# Tuning a minibinder against a fish PrdX deacylase domain protein

The target is PrdX deacylase domain-containing protein 1 from ray-finned fishes (Actinopterygii), possibly just one domain of it. The site in question combines short stretches of strand and helix with several loops, and it mixes greasy side chains with charged and polar ones.

Target sequence: MCEDLRAELQDFLQSLNIQSSCVEHPPVFTVEEMMPHLQDISGAVTKNLFLKDKKKKGLWLVSARHDRQVNLNDLAKKLGVGSGNLRFADEAIMLEKLKVGQGCATALALLFDKDRSVKFVLDRDLVEGGHQMVYFHPMTNAATMGLRPEDLLRFLKETGHEPILESFQ

The binder is a 79-residue miniprotein, and its starting sequence is: MLSEEEARRRAAEVLERLERLLEEGVSYREIYEMLVAYFRELERQHGPEEFDDDFMDEIEQQYYNRMNVLDVPRRGPIR

This is the structural model for those sequences.
Amino acid sequence: MCEDLRAELQDFLQSLNIQSSCVEHPPVFTVEEMMPHLQDISGAVTKNLFLKDKKKKGLWLVSARHDRQVNLNDLAKKLGVGSGNLRFADEAIMLEKLKVGQGCATALALLFDKDRSVKFVLDRDLVEGGHQMVYFHPMTNAATMGLRPEDLLRFLKETGHEPILESFQ
Amino acid sequence: MLSEEEARRRAAEVLERLERLLEEGVSYREIYEMLVAYFRELERQHGPEEFDDDFMDEIEQQYYNRMNVLDVPRRGPIR
């Protein structure tokens, strides 16, 4: 199942003439575990949060540079979600909507959000910070895939997920 | 049901313990498994109807930022 989804992602990228680079590694769950495997890359490494609005049942995916401190109340205020209502979504919801489980949250999984029910927030630095590449898990936390920032934006346009650009600290 | 004040106080106790375990060299994966087991035990003790969501949310946010994890595990609904 997971290998099939990664292959589908790679086929989709190829159909758009998006070149990617990929590093294979053991499954990782923290940035600290991930970074030693990525010593030779150039670009921005991301972490991804799958969140819910506990009052209105909205779903959010957030991609941020790996070194950001994310305050959910501050983010909720920026997004027009009531203070204290933004929380991490359950794994079951993530599997249903994005087809990935724990440790595998990624912007690339938006390919599988066919009804576009997930709102997407993108750290502005990832596309405006001058990085040559931005890195995401490709449907598995045993690999890390890099795309050019402009190709990430093309990918999002083709999946139908207009990103909300936010500044993080 | 915990009051908001009591939930915050108990959350602070859990967070202090997690900090100490990190200082003692307990790995992220061990702390992650301990937290999952702790949440399961709370649900078992208090029943499926709930434990204070504000308490859980505070723990999850602090865990996420302190451990710099790629995501925060919750095993199914707390309720």

Every structure here is a prediction, and every effect on binding is read from how the modelled interface scores, so nothing is measured. Each trial applies one or more binder mutations to the best design so far and is compared with that design.

## The third helix and the tail that follows it

Trial 1 is N65G, in the binder's third helix. The starting design has no reliable placement on the target, so N65 has no partners we can name. The variant ranks lower and is also poorly placed. Glycine tends to destabilize helices, which may be the cost here.

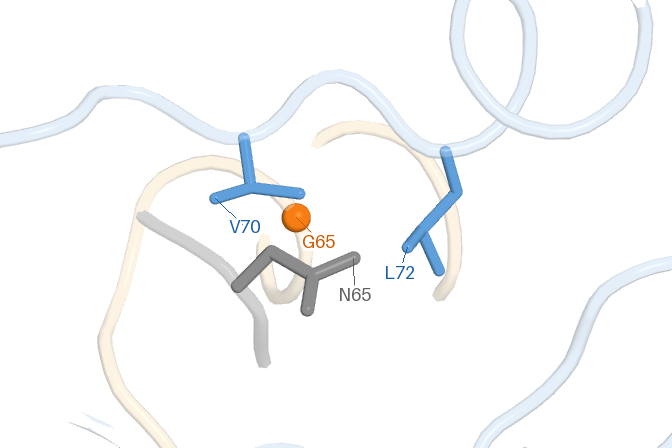
N65G near target V70 and L72, with the old binder laid onto the new pose; in close-ups the old side chain is gray, the new one orange and the target's residues blue. These views use one predicted model apiece and draw its polar contacts as dashes; the text follows the consensus of the predictions, so the two can differ.

Trial 2 tries Y64Q next door, where the tyrosine's contacts are likewise unknown. Predicted binding is reduced, and the docking remains uncertain. One possible reading is that a flexible, polar amide is a poor substitute for an aromatic ring at this position.

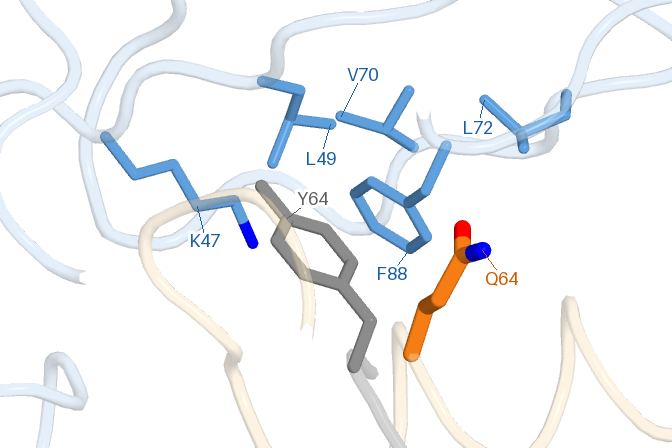
Y64Q with target K47, L49, V70, L72 and F88.

Trial 3, Q61Y+D71N, changes one residue in the third helix and one in the tail, neither with established contacts. It is inferior by the score. The pair adds a bulky ring and removes a negative charge, but without a trustworthy model of the complex I can't say which matters.

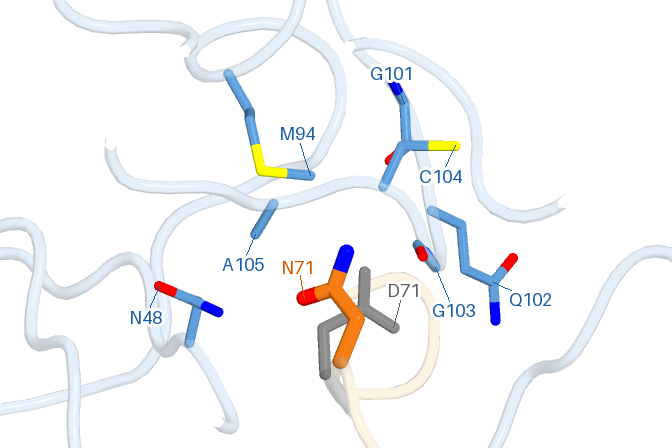
D71N with target N48, M94 and the G101 to A105 loop.

In trial 4, Y64H+L70I replaces two more residues whose partners are undefined. This design ranks below the start and finds no settled position either. Histidine is smaller and more polar than tyrosine, while isoleucine branches closer to the backbone than leucine, so either could impair packing.

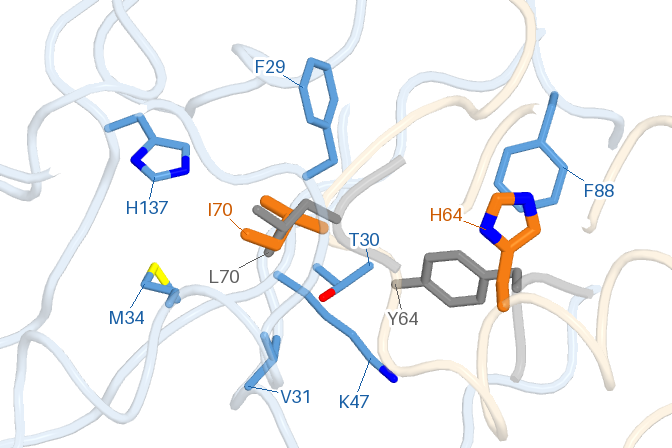
L70I and Y64H with target F29, T30, V31, M34, K47, F88 and H137.

Trial 5 changes the same tail leucine alone, as L70D, again with no dependable view of what it touches. Predicted binding drops. The complex stays unresolved, though putting a charge where a greasy side chain is needed would account for the result.

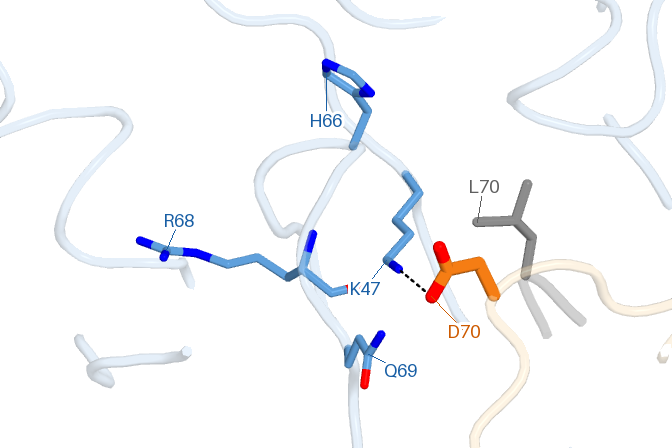
L70D near target K47, H66, R68 and Q69, with the old binder laid onto the new pose.

Trial 6 is V69I, which adds one carbon to a tail residue with no assignable contacts. It ranks lower, leaving the starting sequence as the best design so far. Neither model is placed well enough to show why.

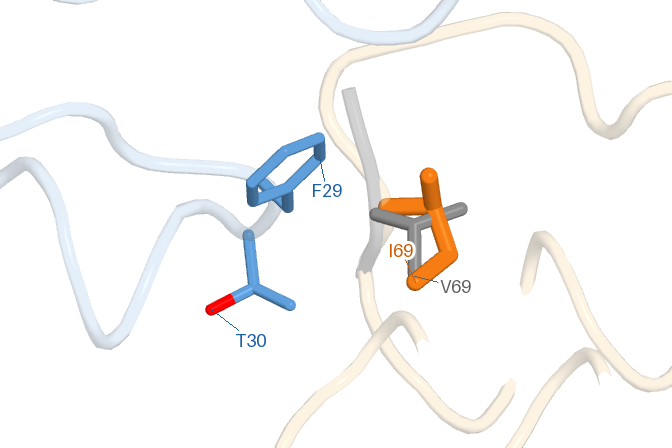
V69I beside target F29 and T30.

Trial 7 combines M56E+Y64F in the third helix, where neither original residue has known partners. Predicted binding is improved, and both mutations are carried forward. The binder now docks in a credible way, with F64 nestled against target L49, V70, F88 and K47, while E56 only grazes target R87.

Phenylalanine is tyrosine without the hydroxyl, and a largely greasy patch plausibly prefers the bare ring. That fits the earlier results with the more polar glutamine and histidine. Still, E56 brings a negative charge near an arginine, so the credit cannot go to F64 alone.

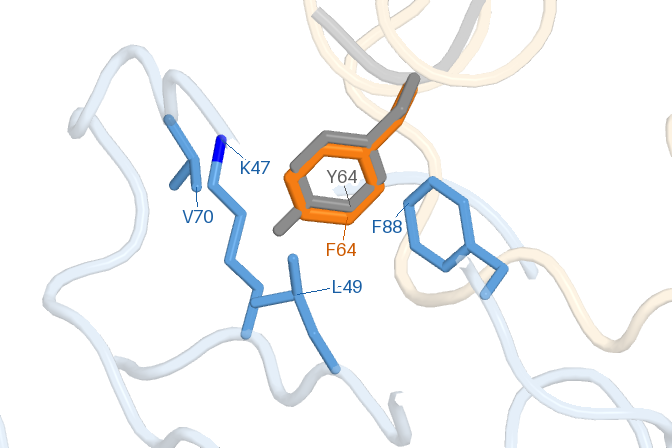
Y64F with target K47, L49, V70 and F88.

## The helix face and the contacts along the tail

Trial 8 is E60Q+F64I+M67H, all in the third helix. Beforehand, E60 rests on target F88, F64 occupies the patch just described, and M67 brushes target T30. The variant ranks far lower, and its placement is no longer reliable. Isoleucine is greasy but lacks the ring's reach and flat face, which makes it a reasonable suspect, although the other two mutations could contribute.

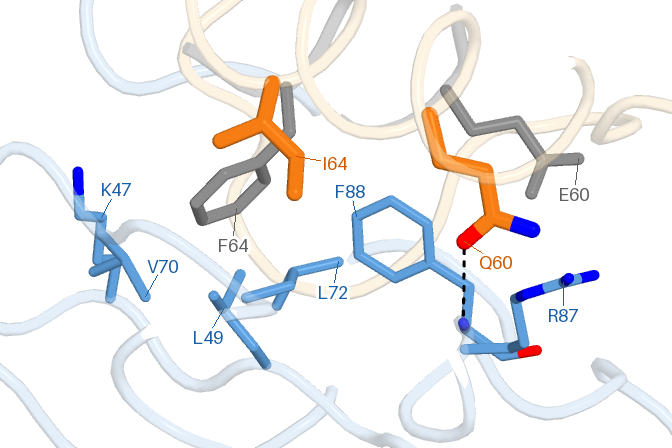
F64I and E60Q with target K47, L49, V70, L72, R87 and F88.

Trial 9, P77Q, alters a proline near the tail's tip that has no persistent contact with the target. The result is inferior by the score, and the docking becomes doubtful. Contacts don't explain this; perhaps the proline usefully restricts the tail's shape.

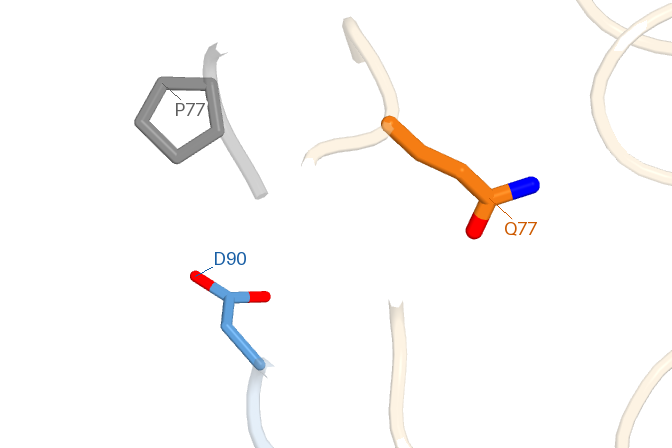
P77Q near target D90, with the variant laid onto the earlier design's pose.

Trial 10 pairs E60Q+N68F. Binder E60 lies against target F88, while N68 hydrogen-bonds to target K47 and both leans on target V31 and pairs with its backbone. Predicted binding is greatly reduced, with no dependable pose left. Phenylalanine cannot form a side-chain hydrogen bond and may crowd this spot. However, E60Q also appears in trial 8, so losing that charge could be part of both drops.

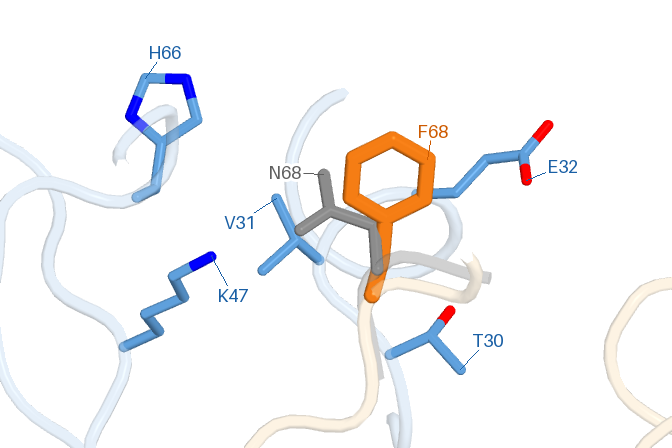
N68F with target T30, V31, E32, K47 and H66.

Trial 11 is D71S. This tail aspartate sits against target Q102, G103 and A105 and hydrogen-bonds to the backbone of target G103, C104 and A105. The serine version ranks lower and loses its defined placement. A carboxylate can accept bonds from several backbone NH groups at once, which a short, neutral serine probably cannot match. The same reasoning could apply to the neutral asparagine in trial 3.

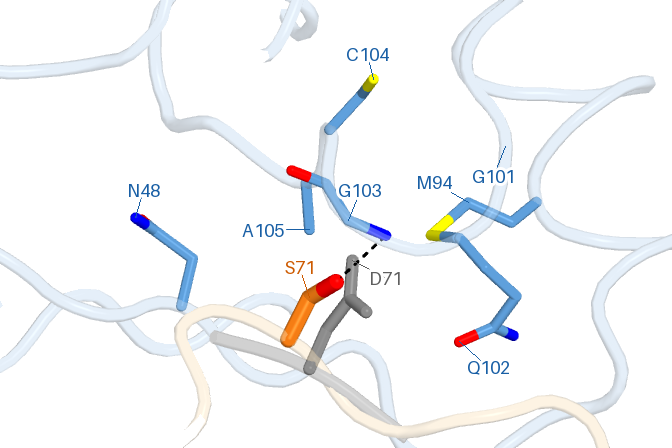
D71S with target N48, M94 and the G101 to A105 loop.

Trial 12, R29W+R74N, replaces two arginines. Binder R29, in the second helix, skims target F29, and binder R74 in the tail lies loosely along target F88, A89, D90 and E91. The design is far inferior by the score and cannot be placed reliably. Such light contacts hardly explain so large a drop. R74 may offer a useful positive charge near the two target acids, or the tryptophan may be too bulky.

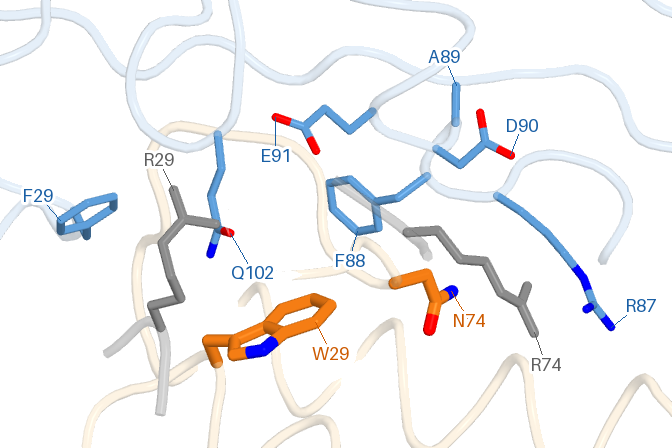
R74N and R29W with target F29, R87 to E91, and Q102.

Trial 13 brings G47E+Q61E+V69I. Binder G47 is a loop residue without lasting target contact. Q61 packs against target N71 and L72 and hydrogen-bonds to the L72 backbone, while V69 lightly meets target F29, T30 and K47. Predicted binding is essentially unchanged, and the mutations are not kept.

E47 makes no lasting contact either, and I69 has the same faint contacts as valine. E61 keeps the packing but loses the hydrogen bond, as expected if the glutamine was donating it. Elsewhere, binder L70 gains a backbone pairing with target N48 and binder N68 loses its bond to target K47, so gains and losses may cancel.

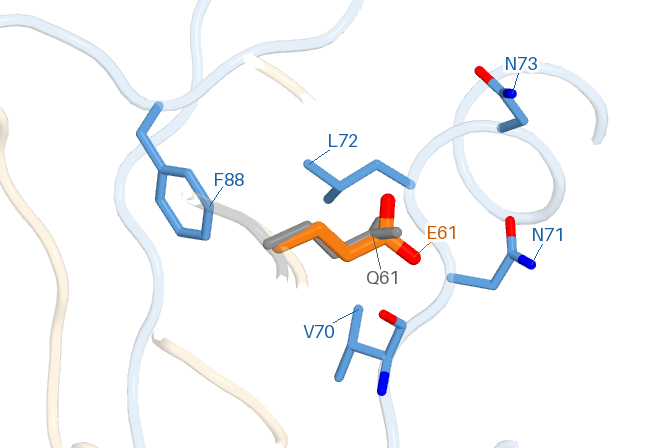
Q61E with target V70, N71, L72, N73 and F88.

## The rim around target Q102 and T30

Trial 14 is Y32N in the binder's second helix, where the tyrosine only just reaches target Q102. It ranks higher and becomes the best design so far. The asparagine touches Q102 just as lightly, and binder D71 actually loses its bond to the target C104 backbone, so the contacts don't account for the gain. A small polar residue may simply suit this edge better than a large ring.

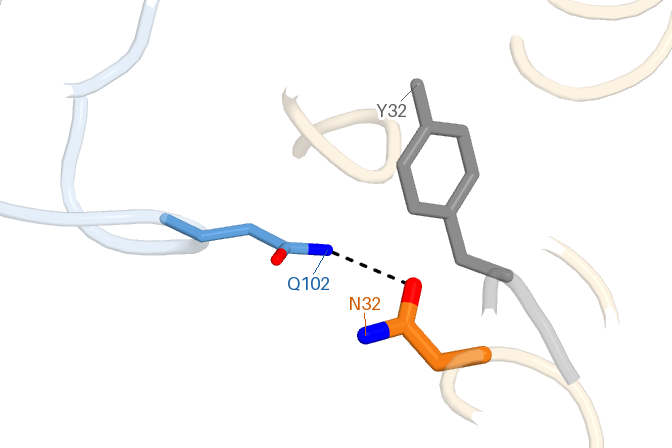
Y32N beside target Q102.

Trial 15, P73V, changes a tail proline that has only glancing contact with target Q102. The variant is superior by the score and is kept. V73 packs against target E91 and Q102, binder L70 pairs its backbone with target N48, and binder D71 gains bonds to the backbone of target C104 and A105.

In exchange, binder R74 gives up its packing on target E91 and M94 and a bond to the target A89 backbone. My inference is that removing the proline's constraint lets the tail settle more closely into the site.

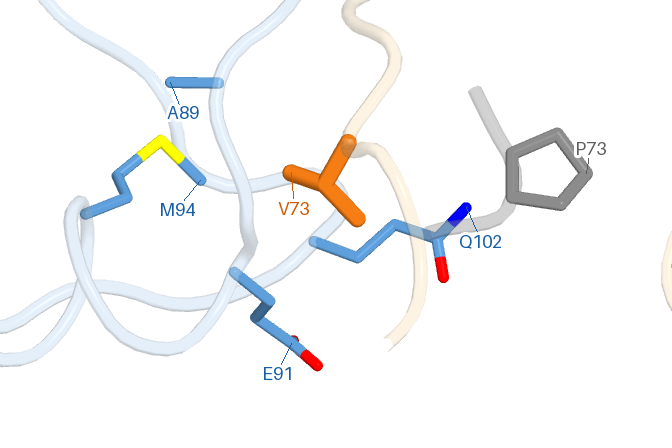
P73V with target A89, E91, M94 and Q102, with the old binder laid onto the new pose.

Trial 16 is E16D+M67F+V69A. Binder E16, in the first helix, has no regular target contact. M67 grazes target T30 and E32, and V69 grazes target F29, T30 and K47. Predicted binding improves, and all three mutations are retained.

D16 still makes no regular contact, F67 brushes only T30, and A69 keeps the valine's light contacts. The additions come from the second helix, where binder Y28 now packs on target E33 and binder N32 hydrogen-bonds to target Q102. A smaller residue at 69 may allow a closer approach, consistent with the larger isoleucine bringing no gain in trials 6 and 13, but no mutation in this set is isolated.

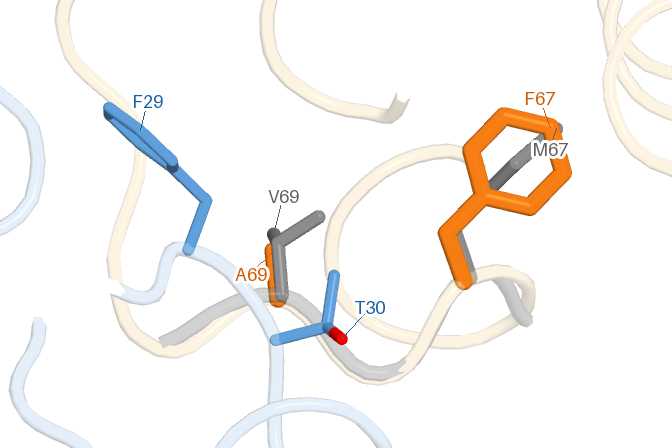
V69A and M67F beside target F29 and T30.

## What this target wants from a binder

The best design overall carries E16D+Y32N+M56E+Y64F+M67F+V69A+P73V. It ranks far higher than the start and has a confidently predicted interface.

Final sequence: MLSEEEARRRAAEVLDRLERLLEEGVSYREINEMLVAYFRELERQHGPEEFDDDFEDEIEQQYFNRFNALDVVRRGPIR

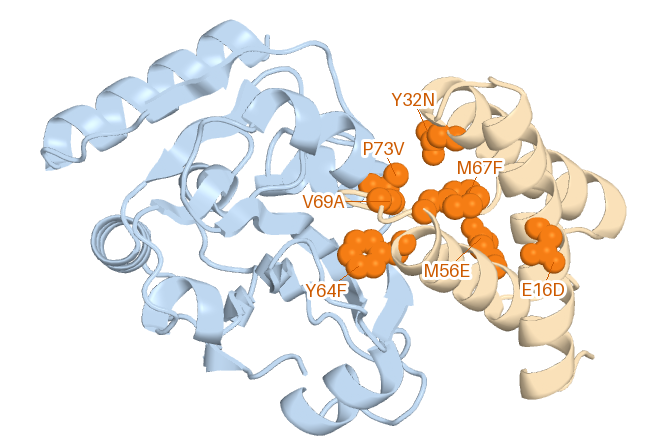
The final complex, with the target pale blue, the binder pale orange and side chains that differ from the start shown as orange spheres.

The predictions favor a binder that combines a helix with an extended tail. On the helix, they favor a nonpolar aromatic ring at position 64, against target K47, L49, V70 and F88. Binder E60 also covers target F88, and Q61 and N65 bond to the backbone of target L72 and V70, respectively. Binder D53, D54 and D57 form salt bridges with the target's K54 and R87 pair, though no trial tests those acids.

In the tail, the models favor asparagine at 68 for target V31 and K47, and aspartate at 71 for the backbone of target G103 to A105. Between them, leucine at 70 packs against target V28 to V31, M34 and H137, while its backbone pairs with target F29 and N48. Valine at 73 suits target E91, M94 and Q102, and binder R74 lies along target R87 to D90. At the rim, a small polar residue at 32 is preferred beside target Q102.

The predictions argue against polar side chains at binder position 64, a charge at 70, a neutral residue at 71, glycine at 65 and swapping P77 for glutamine. Replacing binder E60, N68, R29 or R74 also looks risky, although each is changed only alongside other mutations.